Designing a minibinder against methylmalonyl-CoA epimerase

The target is a bacterial methylmalonyl-CoA epimerase, an enzyme that interconverts the two epimers of methylmalonyl-CoA.

Target sequence: MIRKIDHIGIAVADAAAALKVFRDALGLELVGTEPVPSQKLVSYHLRVGESNLELLVPSDPESVIARFLEKRGPGIHHIALAVEDIAAEVERMKAAGLQPLAEKPSLGAGGKQVLFFHPQTTGGVLLELCQGSDGAEDGRSGPPA

Starting binder, 65 residues: GKVDFSKLKTADEFLAALSAEDMRTFGFIILTKPDMTREEFKRQMQNAFPGILEKVIEQLFERFR

Co-folded model of the target and the binder:
């Protein structure tokens, strides 16, 4: 089951200008700033209810986000959906004709699992599924199955 | 962990080895792939995944045309 929008990634060229809009004019709370050296970007996290907006700001001209900005300009980059059972959702989506970029979810810190789908099979939207949420867990780790 | 991409011989091996952060990087590249030449895609993949074999890049290019 899809639980919520976990986050929306937004590509922007200038952090200060974007924060003037999203934090200052809209009044959203900046809850984190995360350098992501492997992607050559800094991510600014703004809370909206149970979801975040992630401002993706390139820190290097070779960033994939810098390439996106060059070709398409600033805008919504990807949508991440939080799911209860990522393996079950992937199988259901494959049965519906959506193409995952890999056969199995990729693992990250804290047991986080992610998988992206080919934009051509999702109407041109870069769609991410995630499990193990980017923040608001109940503060407990479950035992292994 | 550090993945040695030069030891991954097929697209399936490459995709199975990706961490969550590497999967996110790959997804970002795939989003903009329609705006790239084959040579630009190759360069983007080599920059993002140092040591990746050219044959793996070619398999990925064809798989996600």
């Amino acid at each position: 089951m899809i639980r919520k929008i976990d986050h929306i990634g937004i590509a922007v060229a200038d952090a200060a200008a974007a924060l003037k809009v999203f934090r200052d004019a809209l009044g959203l709370e900046l809850v984190g700033t995360e350098p992501v050296p492997s992607q050559k970007l800094v991510s600014y996290h703004l809370r909206v209810g149970e979801s975040n907006l992630e401002l993706l700001v390139p820190s290097d001209p070779e960033s994939v986000i810098a390439r996106f900005l060059e070709k398409r300009g600033p805008g919504i980059h990807h949508i991440a959906l939080a799911v209860e059972d990522i393996a079950a959702e992937v199988e259901r989506m494959k049965a519906a004709g959506l193409q995952p970029l890999a056969e199995k979810p990729s693992l990250g810190a804290g047991g986080k699992q992610v998988l992206f789908f080919h934009p051509q099979t999702t109407g041109g939207v870069l769609l991410e599924l995630c499990q193990g949420s980017d923040g608001a867990e109940d503060g407990r780790s479950g035992p292994p199955a | 962990g550090k993945v040695d991409f030069s030891k991954l011989k097929t697209a399936d091996e490459f995709l199975a080895a990706l961490s969550a952060e590497d999967m996110r990087t790959f997804g970002f590249i795939i989003l903009t792939k329609p705006d790239m030449t084959r040579e630009e895609f190759k360069r983007q993949m080599q920059n993002a995944f140092p040591g990746i074999l050219e044959k793996v890049i070619e398999q990925l290019f064809e798989r996600f045309r």

The target site spans strands bearing Leu56, His77, His78 and Phe116, a helix running through Val64, Arg67, Phe68 and Arg72, and loops bearing Leu101 and His118. The binder meets it mainly through its second helix. Every structure and binding outcome here comes from computation, with none measured by experiment. Each step modifies the running best, and substitutions always refer to the binder.

Q: What does changing Thr32 to Glu do?

A: Predicted affinity rises, and Glu32 enters the running best. Threonine rests against target Phe68. Glutamate keeps that contact, reaches target Arg67 and forms a salt bridge with Arg72. A long acidic side chain appears to suit this positively charged helix.

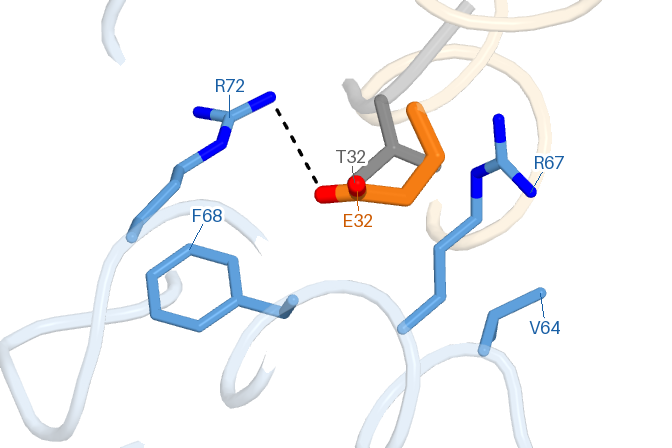
Thr32 to Glu near target Arg67, Phe68 and Arg72, with the old side chain gray, the new one orange and target residues blue. Each close-up shows one of several predicted models, with close polar atoms joined by dashes; the text goes by what most predictions agree on, which may be fewer bonds.

Q: How does the design fare with Ile29 to Arg and Arg65 to Leu?

A: Predicted affinity falls sharply, and the pair is dropped. Ile29 only grazes target Val64, while Arg65 makes a backbone hydrogen bond with target Gln120. The variant cannot be placed reliably on the target, so neither substitution can be singled out.

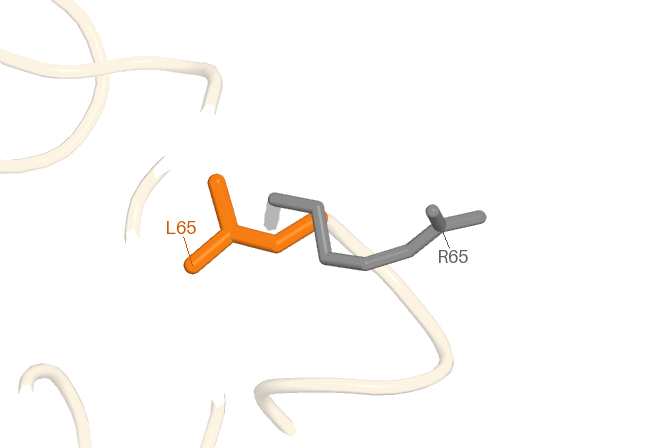
Arg65 to Leu, with no target residue close enough to draw.

Q: What follows from Phe28 to Met?

A: This is expected to hurt greatly, so Phe28 stays. Its ring sits among target Leu56, Val64, Ile65, His77, His78, Phe116 and Leu126. Methionine keeps only Val64 and His77 of these, and adds target Gln39. A slender, flexible chain probably cannot fill the pocket as a ring does.

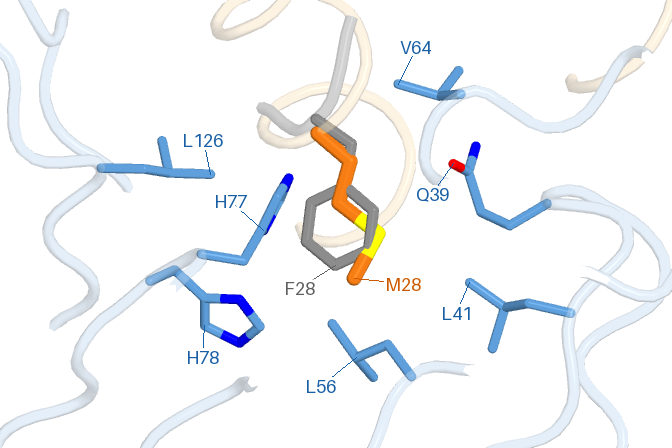
Phe28 to Met near target Gln39, Leu56, Val64, His77 and His78.

Q: What about Ile30 to Leu?

A: The swap is predicted to be very damaging and is discarded. Isoleucine lies against target Leu101, whereas leucine meets His118 and Pro119 instead. Hydrogen bonds from binder Ala20 to target Leu107 and from binder Glu21 to target Ser38 also vanish, suggesting that the different branching shifts the helix.

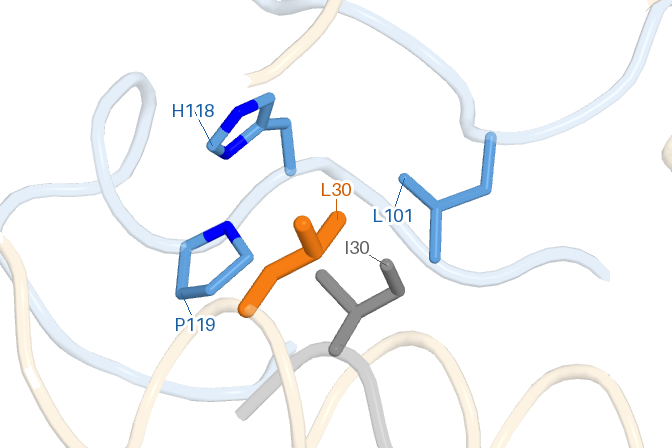
Ile30 to Leu near target Leu101, His118 and Pro119.

Q: In the first helix, what does Leu15 to Tyr do?

A: Predicted affinity falls steeply, and Leu15 remains. Leucine touches target Leu101 and Ala102. Tyrosine gives up Ala102 and gains a backbone hydrogen bond with target Glu103, while binder Phe28 loses target Phe116. The bulkier ring may unsettle packing farther along the interface.

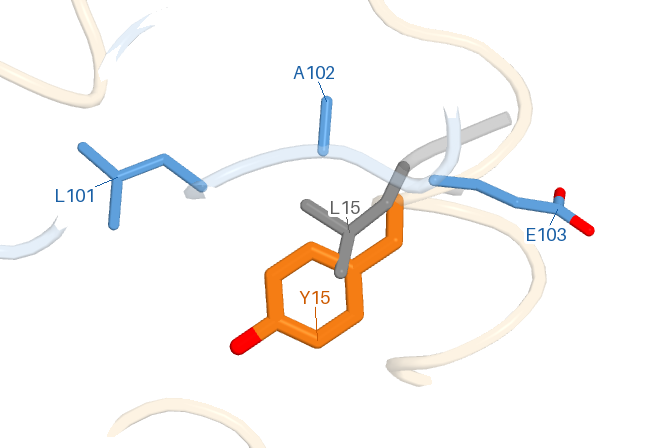
Leu15 to Tyr near target Leu101, Ala102 and Glu103.

Q: What happens on changing Glu32 to Asp?

A: It is expected to hurt, so Glu32 is retained. Aspartate has the same charge but is one carbon shorter. It loses the salt bridge with target Arg72 and only skims Arg67 and Phe68, so reach appears to matter alongside charge.

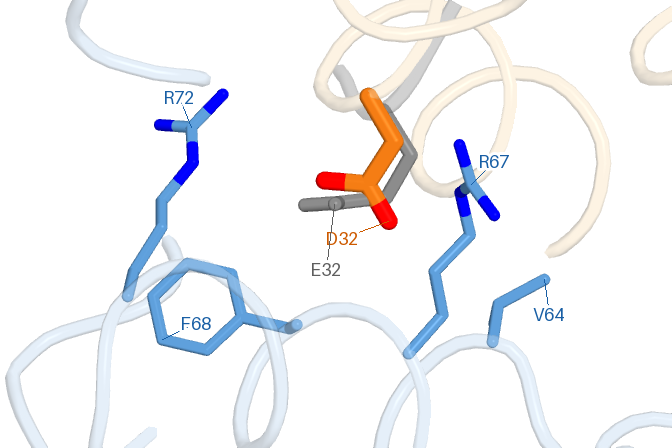
Glu32 to Asp near target Val64, Arg67, Phe68 and Arg72.

Q: At the binder's C-terminus, what comes of Arg65 to Tyr?

A: A large fall in predicted affinity rules it out. The backbone hydrogen bond with target Gln120 disappears, and tyrosine finds no lasting partner. Binder Glu32 also loses its salt bridge, and binder Asp35 and Met36 lose target Arg67. The contacts do not explain why the effect travels so far.

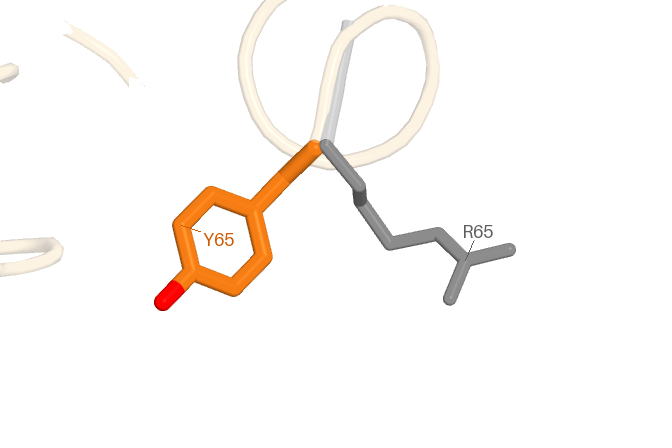
Arg65 to Tyr, with no target residue within drawing range.

Q: How do Ala20 to Gly and Leu31 to Ala fare together?

A: They are predicted to be highly damaging, and neither is kept. Gly20 retains the backbone hydrogen bond with target Leu107 but loses Val114. Ala31 still meets target Arg72 and Leu126 but no longer reaches Phe68, His77 or Pro119. Both remove nonpolar surface, and glycine can loosen a helix, so either could be responsible.

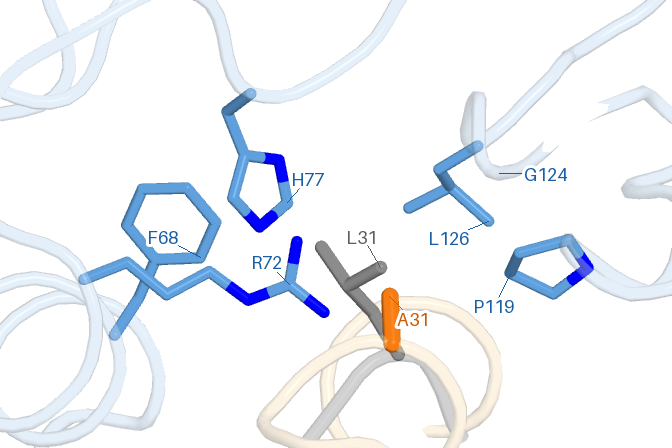
Leu31 to Ala near target Phe68, Arg72, His77, Pro119 and Leu126.

Q: In the third helix, what does Gln44 to Tyr do?

A: It is predicted to be advantageous, and Tyr44 joins Glu32 in the running best. Glutamine hardly reaches target Glu62 and Val64, whereas tyrosine lies against Val64 and Arg67. Binder Ile29 and Glu32 also settle against Val64. The broad ring plausibly covers the valine while offering arginine an aromatic face.

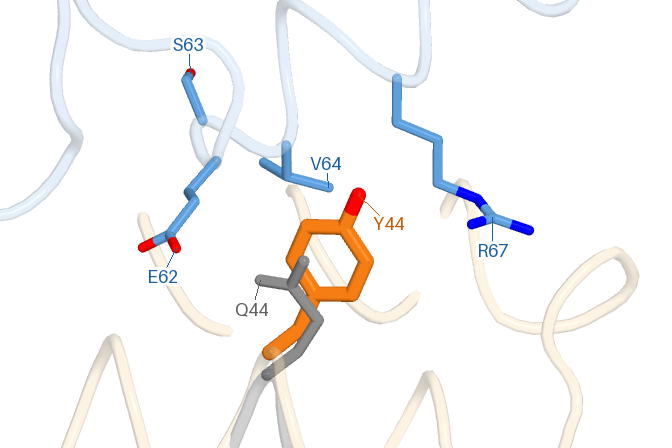
Gln44 to Tyr near target Glu62, Val64 and Arg67.

Q: What is the effect of Gly27 to Ala with Pro34 to Glu?

A: Predicted affinity holds about level, so the running best stands. Ala27 turns glycine's marginal contacts with target Phe116 and Leu126 into packing, but binder Phe28 loses Phe116, which may offset the gain. Position 34 only brushes target Gln120 with either residue.

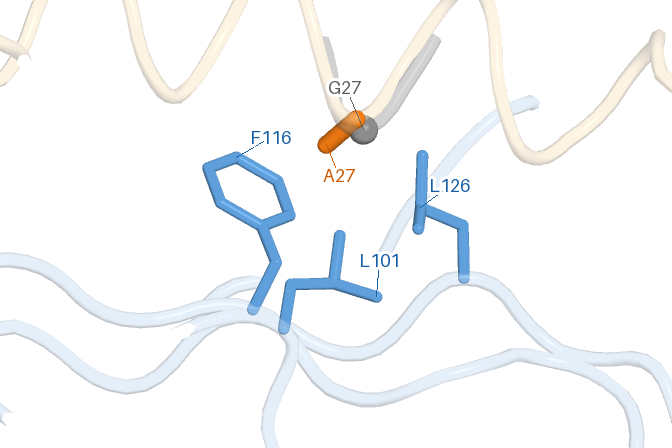
Gly27 to Ala near target Leu101, Phe116 and Leu126.

Q: And Gly27 to Ala with Leu53 to Lys?

A: The pair is predicted to be tolerated, without enough benefit to be kept. Ala27 again gains target Phe116 and Leu126 as binder Phe28 loses Phe116, hinting that these neighbors compete for space. Neither residue at loop position 53 engages the target steadily.

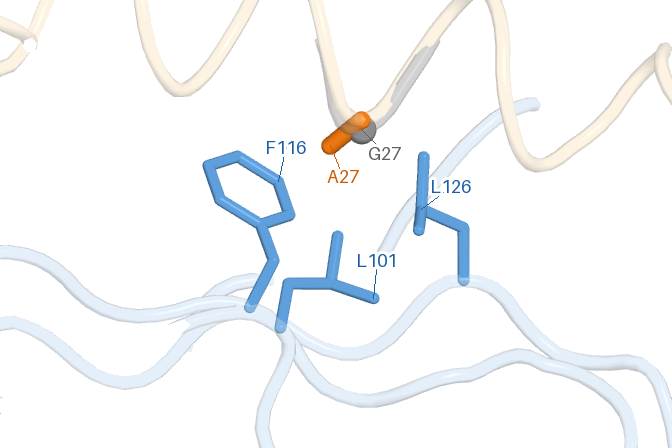
Gly27 to Ala, from the variant with Lys53, near target Leu101, Phe116 and Leu126.

Q: What does Leu31 to Phe change?

A: Predicted affinity hardly moves, and Leu31 stays. Phenylalanine preserves leucine's contacts with target Phe68, His77, Pro119 and Leu126 and its backbone hydrogen bond with Arg72, against which the ring also leans. This spot seems to accept either large hydrophobic residue.

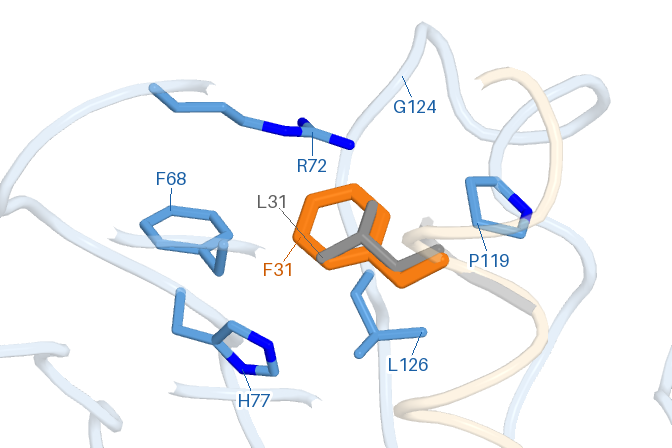
Leu31 to Phe near target Phe68, Arg72, His77, Pro119 and Leu126.

Q: What results from Arg24 to Pro with Arg65 to Leu?

A: The combination is expected to hurt and is set aside. Arg24 makes a hydrogen bond with target Gln39 and a salt bridge with Glu54. Proline, which also tends to strain helices, loses both, keeping target Phe116 and adding Pro144. Position 65 makes only faint contact before and after. The lost polar bonds are a plausible cause, but Leu65 may contribute.

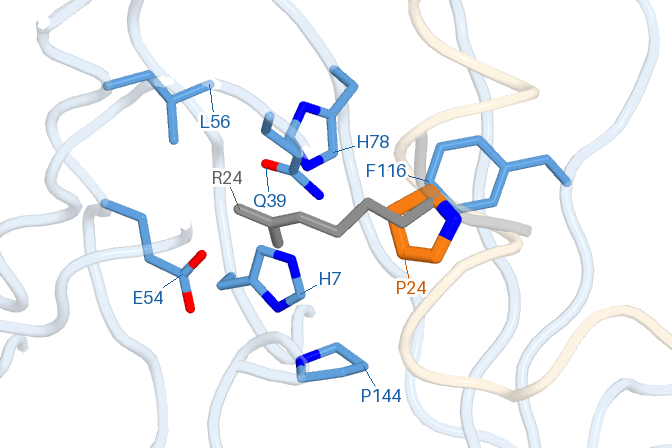
Arg24 to Pro near target Gln39, Glu54, Phe116 and Pro144.

Q: How does Phe28 to Glu fare?

A: Predicted affinity falls a long way, and Phe28 is kept. Of the ring's partners, glutamate holds only target Val64 and His77. Like methionine, it seems to leave the pocket underfilled, and it also brings a charge into largely nonpolar surroundings.

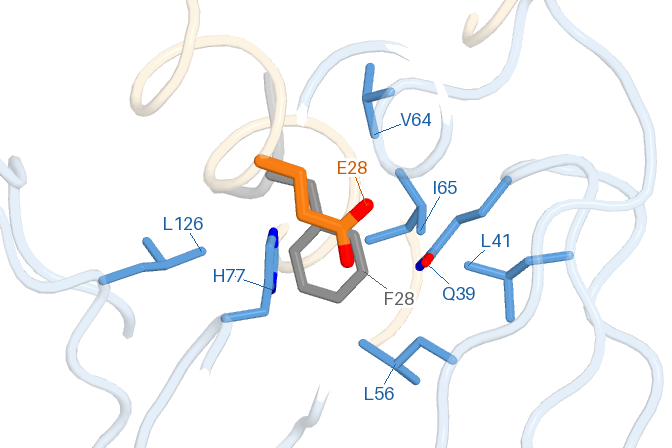
Phe28 to Glu near target Leu56, Val64, Ile65, His77 and Leu126.

Q: In the fourth helix, what about Lys55 to Ser?

A: It is predicted to be tolerated and leaves the running best unchanged. Neither side chain has a lasting contact with the target, which probably explains the indifference.

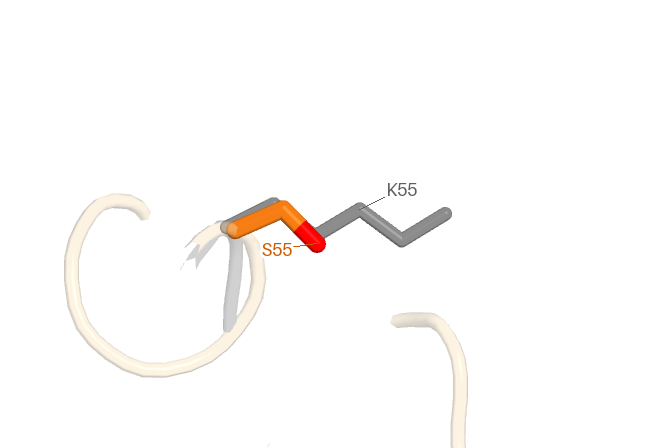
Lys55 to Ser, with no target residue near enough to show.

Q: What do Lys33 to Leu and Pro34 to Glu do together?

A: They are expected to help, and both enter the running best. Position 33 makes no steady target contact before or after, and position 34 still just grazes target Gln120. Elsewhere, binder Ile30 gains target His118 and binder Phe64 gains target Gln99, while other contacts lapse, including binder Phe28 with target Leu126. Direct contacts do not explain the gain. Reduced positive charge near the target's basic helix might, but neither substitution is tested alone.

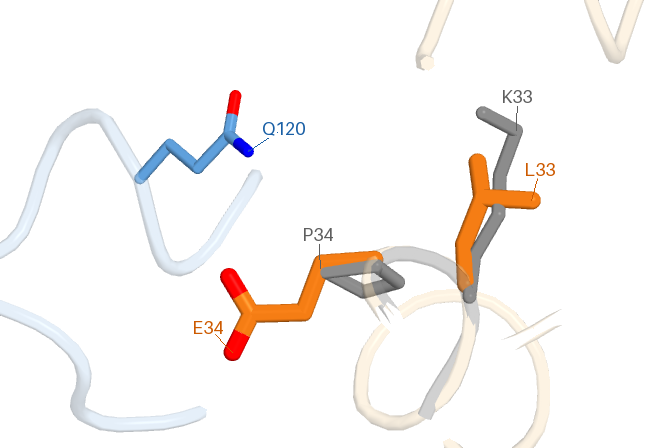
Lys33 to Leu and Pro34 to Glu, with target Gln120.

Q: What is the effect of Glu21 to Gln?

A: Predicted affinity is essentially unchanged, so Glu21 remains. Both side chains form a hydrogen bond with target Ser38, suggesting that this bond does not need a charge.

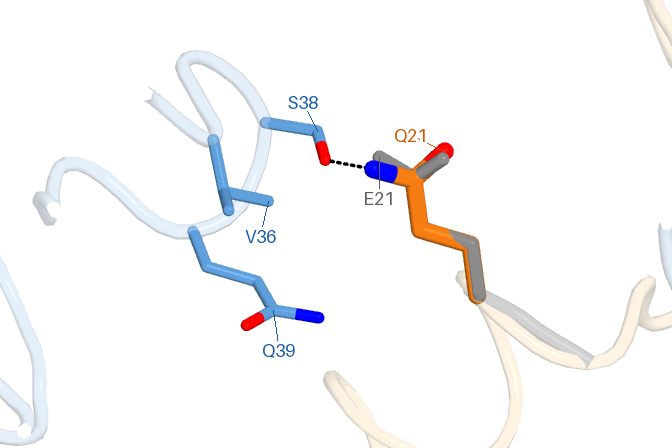
Glu21 to Gln near target Val36, Ser38 and Gln39.

The overall best design carries Thr32 to Glu, Lys33 to Leu, Pro34 to Glu and Gln44 to Tyr. Its predicted binding is far better than the starting binder's, and its interface is modelled with confidence.

Final sequence: GKVDFSKLKTADEFLAALSAEDMRTFGFIILELEDMTREEFKRYMQNAFPGILEKVIEQLFERFR

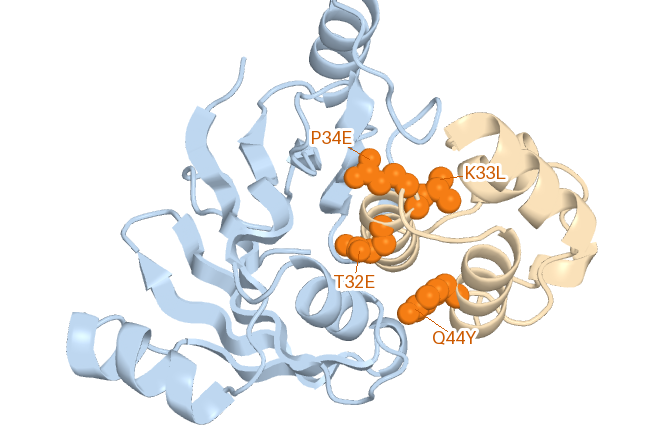
The final complex, with the target pale blue, the binder pale orange and side chains that differ from the start as orange spheres.

For this target, the predictions favor a binder whose second helix presents an aromatic Phe28 to the pocket around target Leu56, His77 and Phe116, Ile30 to target Leu101, and leucine or phenylalanine at 31 to target Phe68 and Pro119. Along the target's basic helix, they favor a long acidic Glu32 reaching Arg72 and an aromatic Tyr44 against Val64 and Arg67. The binder's Leu33 and Glu34 are favored as a pair, and its position 21 accepts either glutamate or glutamine. Binder Leu15 and Arg65 are worth keeping, as are Ala20 and Arg24, the latter bridging to target Glu54, though these last two are tested only in paired substitutions.

The predictions argue against methionine or glutamate at binder position 28, leucine at 30, a shorter acid at 32 and tyrosine at 15 or 65. Even a chemically conservative swap can be costly where shape and reach set the fit.